Biochemist: The target is a bacterial acyl-CoA thioesterase, an enzyme that hydrolyses acyl-CoA thioesters. Where does the minibinder sit?

Structural biologist: Along an exposed strand edge and the neighbouring helix. All structures and binding changes here are computational predictions, not laboratory measurements.

Biochemist: The target sequence is MTYSRQIRIEFNHCDPAGIVFYPRYFEMTNSVLENFFREDVGYSYHAMMADGIGVPTVRIETEFHAPSRLGDVLDWALVVERVGGSSATFRLAAQCDAQLRMTARLTLVWLSAGGRPARWPDPIRAALAAHLEDA

The starting binder is GIITLDIRIIIKNDNDEYETEEYLKSIGIDLVEFFGVSEDDADATITYDEDNDKWILDLTLRFH

This is the structural model for those sequences.
């Protein structure tokens, strides 16, 4: 199953020429992941914070394909590439009018309330597995 | 403990390799500032992948 979300490129994403400033893509990938956890996993970052739980990102790999501009609407797609014991890797892609703009792979680690890597709880692991690319 | 973030940025070579390399250097500087880490807690390398004709920035950030 693919999680999908649109993000409109606004002035605050752009340099003076109206082209997306590269670090703003990382705010977008974080937003896509946060909303995936809230909507499809059923465990929001807000709830995680209240429980002392975290899913910090430990690896980002991106490929820049084409610039995005003010007013573009980016169609973000997210799938789970792999679910490990305490980690998971997500593959994200942003398209505008079916043109690929950016691809990313992000690896997150489940930190228990003690701040240490721990196994994904079974309900969360099942939700991640439902979004596996080959599932 | 220390938490690390490993970042890899890949850009296709645009037939002007020194401008592509300088662009990656600027991205690295901007990311260090964006994540708010000191330069002592950031390691950056830029390499050219001959086989795929791509420039690669590898950046490791350490959070204390």
């Amino acid at each position: 199953m693919t999680y999908s979300r649109q993000i409109r490129i606004e002035f605050n994403h752009c340099d003076p020429a109206g082209i997306v400033f590269y670090p703003r893509y990382f705010e977008m990938t974080n937003s896509v992941l946060e909303n995936f956890f809230r909507e499809d996993v059923g465990y929001s970052y807000h709830a995680m914070m209240a429980d002392g739980i975290g899913v910090p990102t430990v690896r980002i790999e991106t490929e820049f394909h084409a610039p995005s501009r003010l007013g573009d609407v980016l169609d973000w797609a997210l799938v789970v590439e792999r679910v490990g014991g305490s980690s998971a890797t997500f593959r994200l892609a942003a398209q505008c009018d079916a043109q690929l703009r950016m691809t990313a792979r992000l690896t997150l680690v489940w930190l228990s309330a003690g701040g240490r890597p721990a196994r994904w709880p079974d309900p969360i692991r099942a939700a991640l597995a439902a979004h596996l690319e080959d599932a | 403990g220390i938490i690390t973030l490993d970042i890899r940025i890949i850009i296709k070579n645009d037939n002007d390799e020194y401008e592509t390399e300088e662009y990656l250097k600027s991205i690295g500087i901007d990311l260090v500032e964006f994540f708010g880490v000191s330069e002592d807690d950031a390691d950056a390398t830029i390499t050219y992948d001959e086989d795929n004709d791509k420039w690669i920035l590898d950046l490791t950030l350490r959070f204390h």

How do they meet?

Structural biologist: The binder's first strand pairs with target V58 to F64 through backbone hydrogen bonds from D6, R8 and I10. Its helix covers target F21, Y22, P23, F26 and E27, and K54, on its third strand, forms a salt bridge with target E63.

Biochemist: The first step is I7L/K54N. What happens?

Structural biologist: Predicted affinity falls, so the start remains the working design. Strand residue 7 keeps target I60 but loses F26, and binder I10 slips off target E61. Neutral N54 cannot form the salt bridge. Either substitution could be responsible.

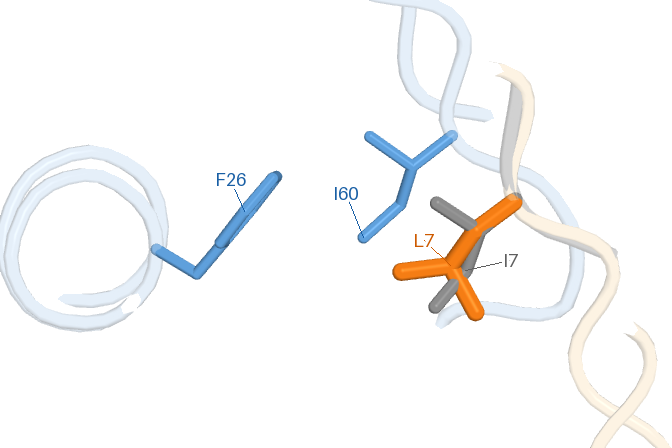
I7L beside target F26 and I60, with the old side chain gray, the new one orange and target residues blue. The close-ups each come from a single predicted structure, whose polar contacts are dashed; only those that persist from model to model count as bonds in the text.

Biochemist: What about I9V/F35Y?

Structural biologist: That is predicted to strengthen binding, and becomes the working design. The smaller strand residue 9 still meets target Y22, and helix residue 35, now bearing a hydroxyl, still meets F26. Binder I7 loses target I60. These contacts don't explain the gain.

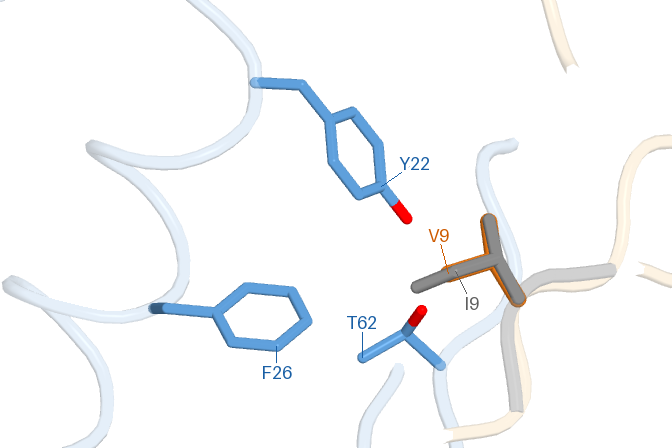
I9V with target Y22, F26 and T62.

Biochemist: And L5I/I7T/R8L, all on the pairing strand?

Structural biologist: Predicted affinity falls sharply, and no reliable pose emerges. Binder L5 had nestled against target T57 through I60, I7 against F26, and R8 against E61. Changing the branching at 5 and adding polarity at 7 may spoil the hydrophobic fit.

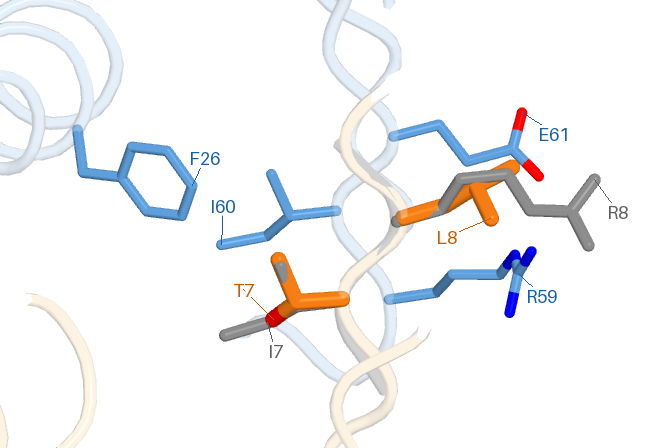
R8L and I7T laid onto the earlier pose, with target F26, R59, I60 and E61.

Biochemist: How does D6E/R8N/F34P fare?

Structural biologist: It is predicted to weaken binding greatly, leaving the binder's placement uncertain. Residues 6 and 8 had paired with the target strand, while F34 covered target P23 and E27. Proline lacks the amide hydrogen a helix needs, making it a plausible culprit.

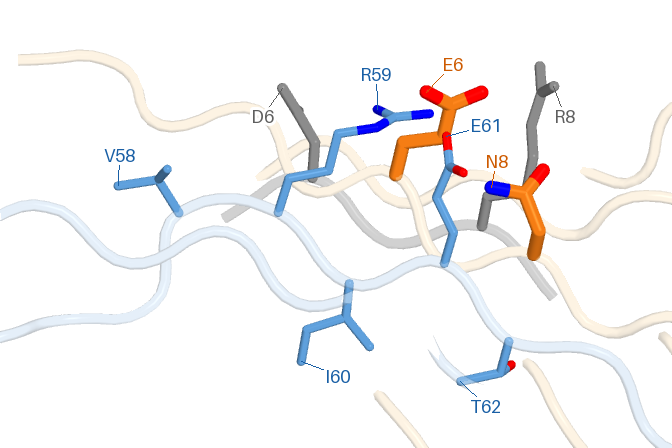
R8N and D6E laid onto the earlier pose, with target V58 through T62.

Biochemist: Suppose the substitutions are R8Y/F34W.

Structural biologist: Again predicted affinity drops steeply, with no trustworthy pose. Tyrosine replaces a flexible, charged side chain beside target E61, and tryptophan adds bulk over P23 and E27. Crowding is possible, but I can't say at which site.

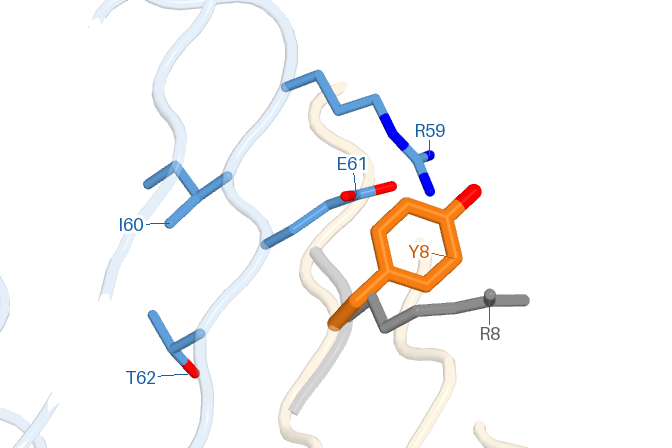
R8Y laid onto the earlier pose, with target R59 through T62.

Biochemist: What does I11L/Y23K/F34L do?

Structural biologist: Predicted affinity rises, and all three join the working design. Strand residue 11 stays on target F64, and L34 keeps P23 and E27. Helix residue 23 moves from target F64 to Y22, while binder V9 does the reverse. Binder L31 loses target P23, and Y35 loses F26. The aromatic patch may suit this rearranged packing, though no single substitution can take the credit.

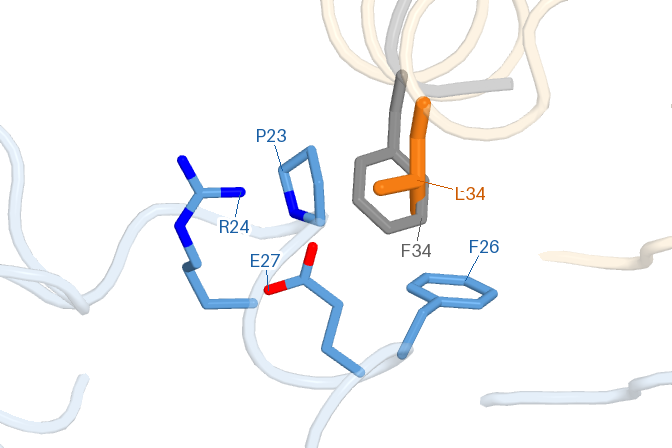
F34L with target P23, R24, F26 and E27.

Biochemist: Next comes D6E/Y18E.

Structural biologist: Predicted affinity is essentially unchanged, so neither is kept. Residue 6 still bonds to target V58 and I60 through its backbone, which a longer side chain need not disturb. Helix residue 18 has no persistent target contact in either form.

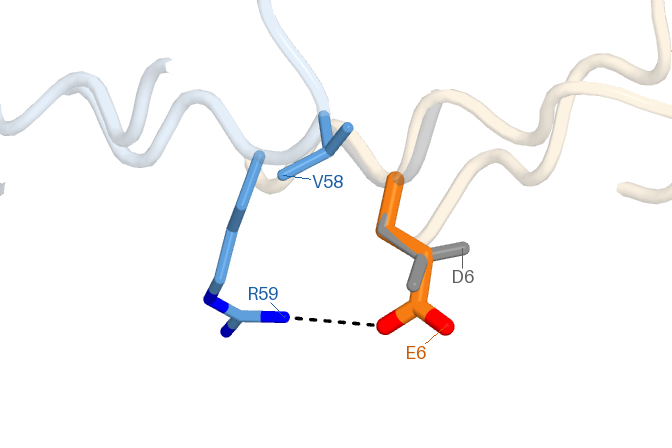
D6E with target V58 and R59.

Biochemist: And R8L/K54Y?

Structural biologist: The pair is predicted to weaken binding. L8 keeps arginine's hydrogen bonds and its contact with target E61, and removes a positive charge near target R59. Y54, however, gives up the salt bridge to E63. Both steps that remove this lysine lower predicted affinity, suggesting the charge pair matters, although neither isolates it.

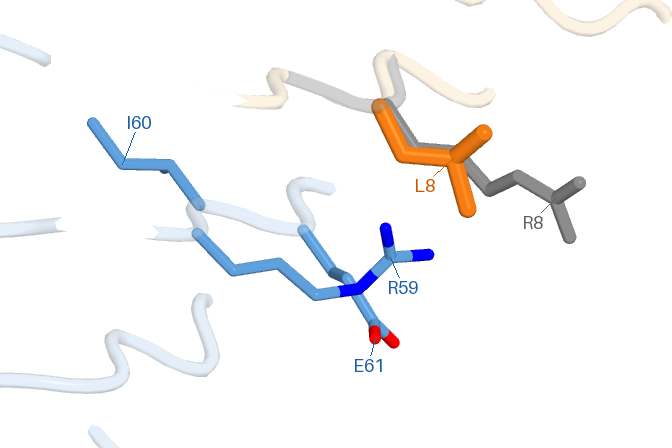
R8L with target R59, I60 and E61.

Biochemist: What follows from V9I/L11R/L34I?

Structural biologist: A fall in predicted affinity. Residue 9 trades target F64 for Y22 and F26, while binder K23 loses Y22 and D30 loses P23. R11 still touches target F64 but brings charge to a nonpolar ring. I34 exchanges target E27 for F21. Perhaps the larger residue 9 displaces the helix, but the effects are entangled.

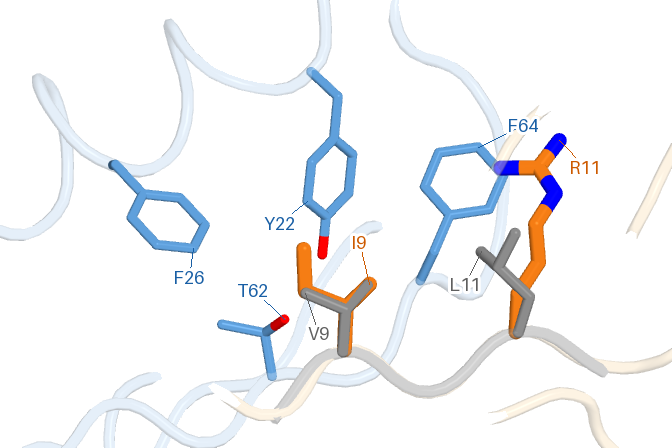
V9I and L11R with target Y22, F26, T62 and F64.

Biochemist: Take T4E/L5R/V9P.

Structural biologist: Predicted affinity plunges, and no dependable pose remains. T4 only grazed target T57 and V58. More likely causes are a charge replacing the closely packed L5, and a proline, which disrupts strand hydrogen bonding, where V9 met target F64.

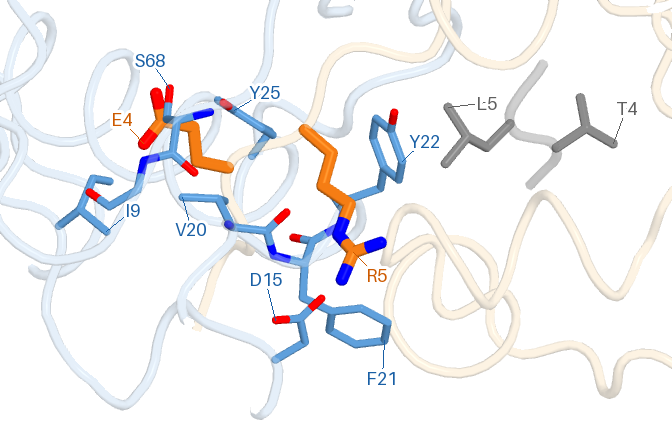
L5R and T4E laid onto the earlier pose, with target residues including V20, F21, Y22 and Y25.

Biochemist: How about L5E/D6M/I27Y?

Structural biologist: It is predicted to weaken binding severely. E5 touches only target T57, abandoning V58, R59 and I60. M6 keeps the backbone pairing, and helix residue 27 stays on target Y22. Binder I10 loses its hydrogen bond to F64, and binder K23 and D30 lose target Y22 and P23. Glutamate probably suits leucine's hydrophobic seat poorly.

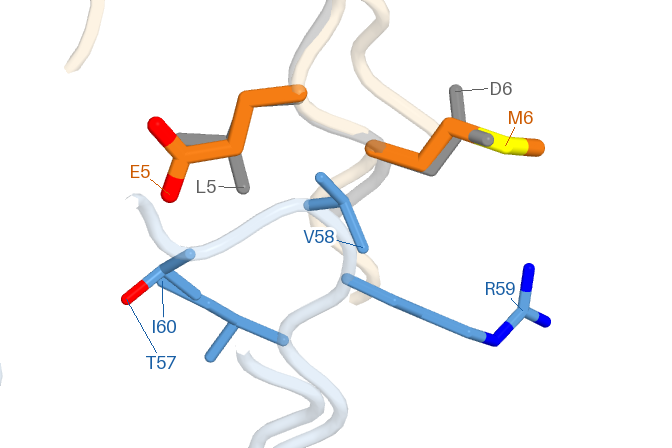
L5E and D6M with target T57 through I60.

Biochemist: And R8I/L11I/L31F?

Structural biologist: Predicted affinity falls a long way. I8 keeps the strand pairing but loses a further hydrogen bond to target T62. Residue 11 shifts from target F64 to Y22. The bulkier helix residue 31 stays on F26, while binder L34 loses target E27. A new salt bridge from binder D6 to target R59 apparently cannot offset the altered packing.

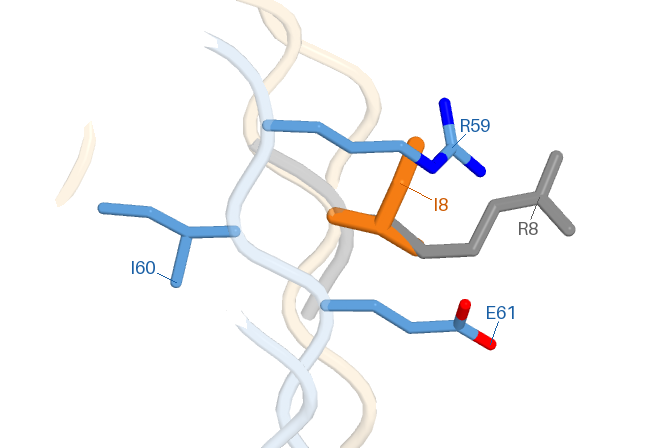
R8I with target R59, I60 and E61.

Biochemist: What happens with L5E/I7T/L34E?

Structural biologist: There is a large drop in predicted affinity. E5 retains target V58 and I60 but loses T57 and R59. T7 touches F26 and now I60, and binder L31 regains target P23. E34 keeps P23 and forms a salt bridge with target R24, yet sits near negatively charged E27. That repulsion and the loss of hydrophobic surface probably outweigh the new contacts.

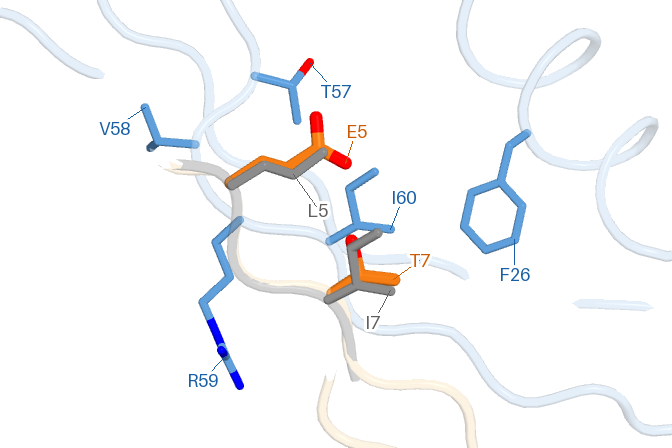
L5E and I7T with target F26 and T57 through I60.

Biochemist: Then T4I/D6E?

Structural biologist: Predicted affinity holds about level, and the working design stands. I4 merely brushes target V58. E6 keeps its backbone bonds and adds a salt bridge to target R59, while binder K54 now also packs against E63. An exposed charge pair may earn little because water competes for both partners.

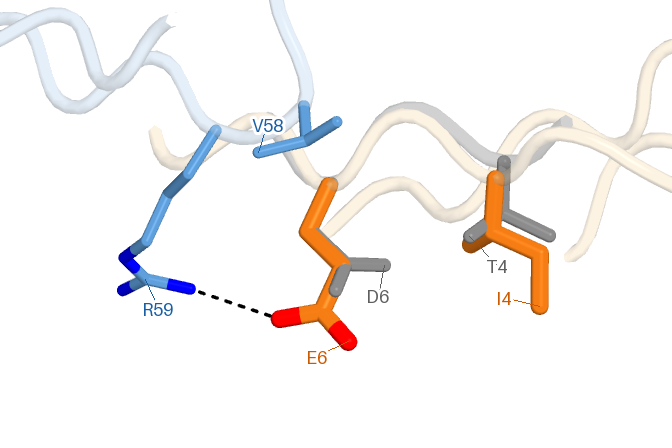
D6E and T4I with target V58 and R59.

Biochemist: What of L5I/V9Q?

Structural biologist: That is predicted to weaken binding markedly, with no convincing placement. Isoleucine may fit less well than leucine against target T57 through I60, and glutamine puts a polar amide where valine met F64.

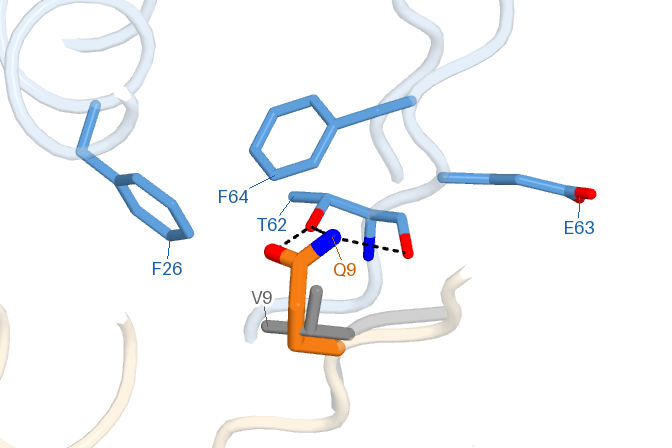
V9Q with target F26, T62, E63 and F64.

Biochemist: And I10P/L11D/I27V?

Structural biologist: Predicted affinity collapses, and the pose is unresolved. I10 had rested on target E61 and E63 and bonded to the backbone of T62 and F64, where proline cannot donate a hydrogen bond. D11 would bring charge to F64, and V27 offers target Y22 less surface. Any of these could contribute.

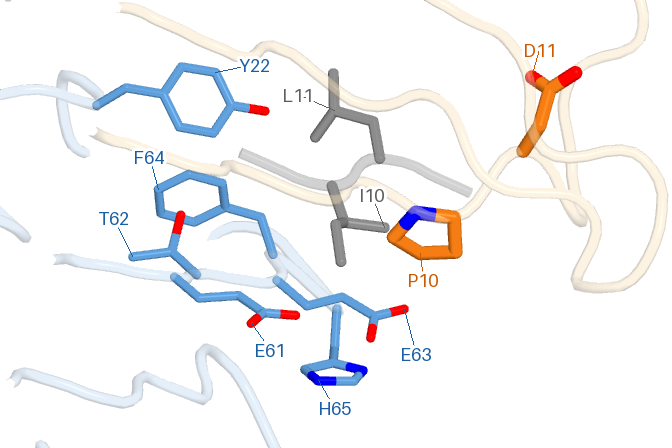
I10P and L11D laid onto the earlier pose, with target Y22 and E61 through H65.

Biochemist: Which design comes out best overall?

Structural biologist: The one carrying I9V/I11L/Y23K/F34L/F35Y. Its interface is confidently modelled, and its predicted affinity is far above the start's.

Its sequence is GIITLDIRVILKNDNDEYETEEKLKSIGIDLVELYGVSEDDADATITYDEDNDKWILDLTLRFH

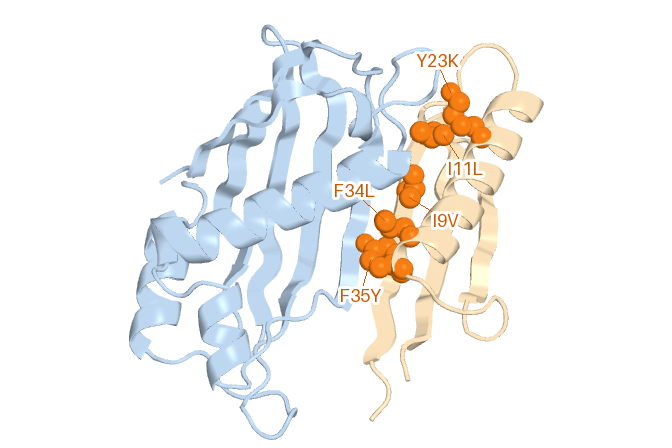
The final complex, with the target pale blue, the binder pale orange and the side chains that differ from the start as orange spheres.

Biochemist: So what does this target want from a binder?

Structural biologist: The predictions favor an unbroken strand whose backbone at 6, 8 and 10 pairs with target V58 to F64. They favor aliphatic side chains along it: leucine at 5 against target T57 through I60, isoleucine at 7 on F26, isoleucine at 10 over E61 and E63, and valine at 9 and leucine at 11 on F64.

On the binder's helix, they favor K23 and I27 against target Y22, D30 by F21 and P23, L31 on F26, and L34 over P23 and E27. K54 is worth keeping opposite target E63. So is R8, despite nearby target R59, since every step replacing it lowers predicted affinity. Positions 4 and 18 look tolerant, and 6 accepts either acidic residue.

Substitutions come in groups, so individual preferences remain inferences. The pattern argues against proline in the strand or helix, polar or charged residues at 5, 7, 9 and 11, extra bulk at 31 or 34, and trading hydrophobic packing for a salt bridge.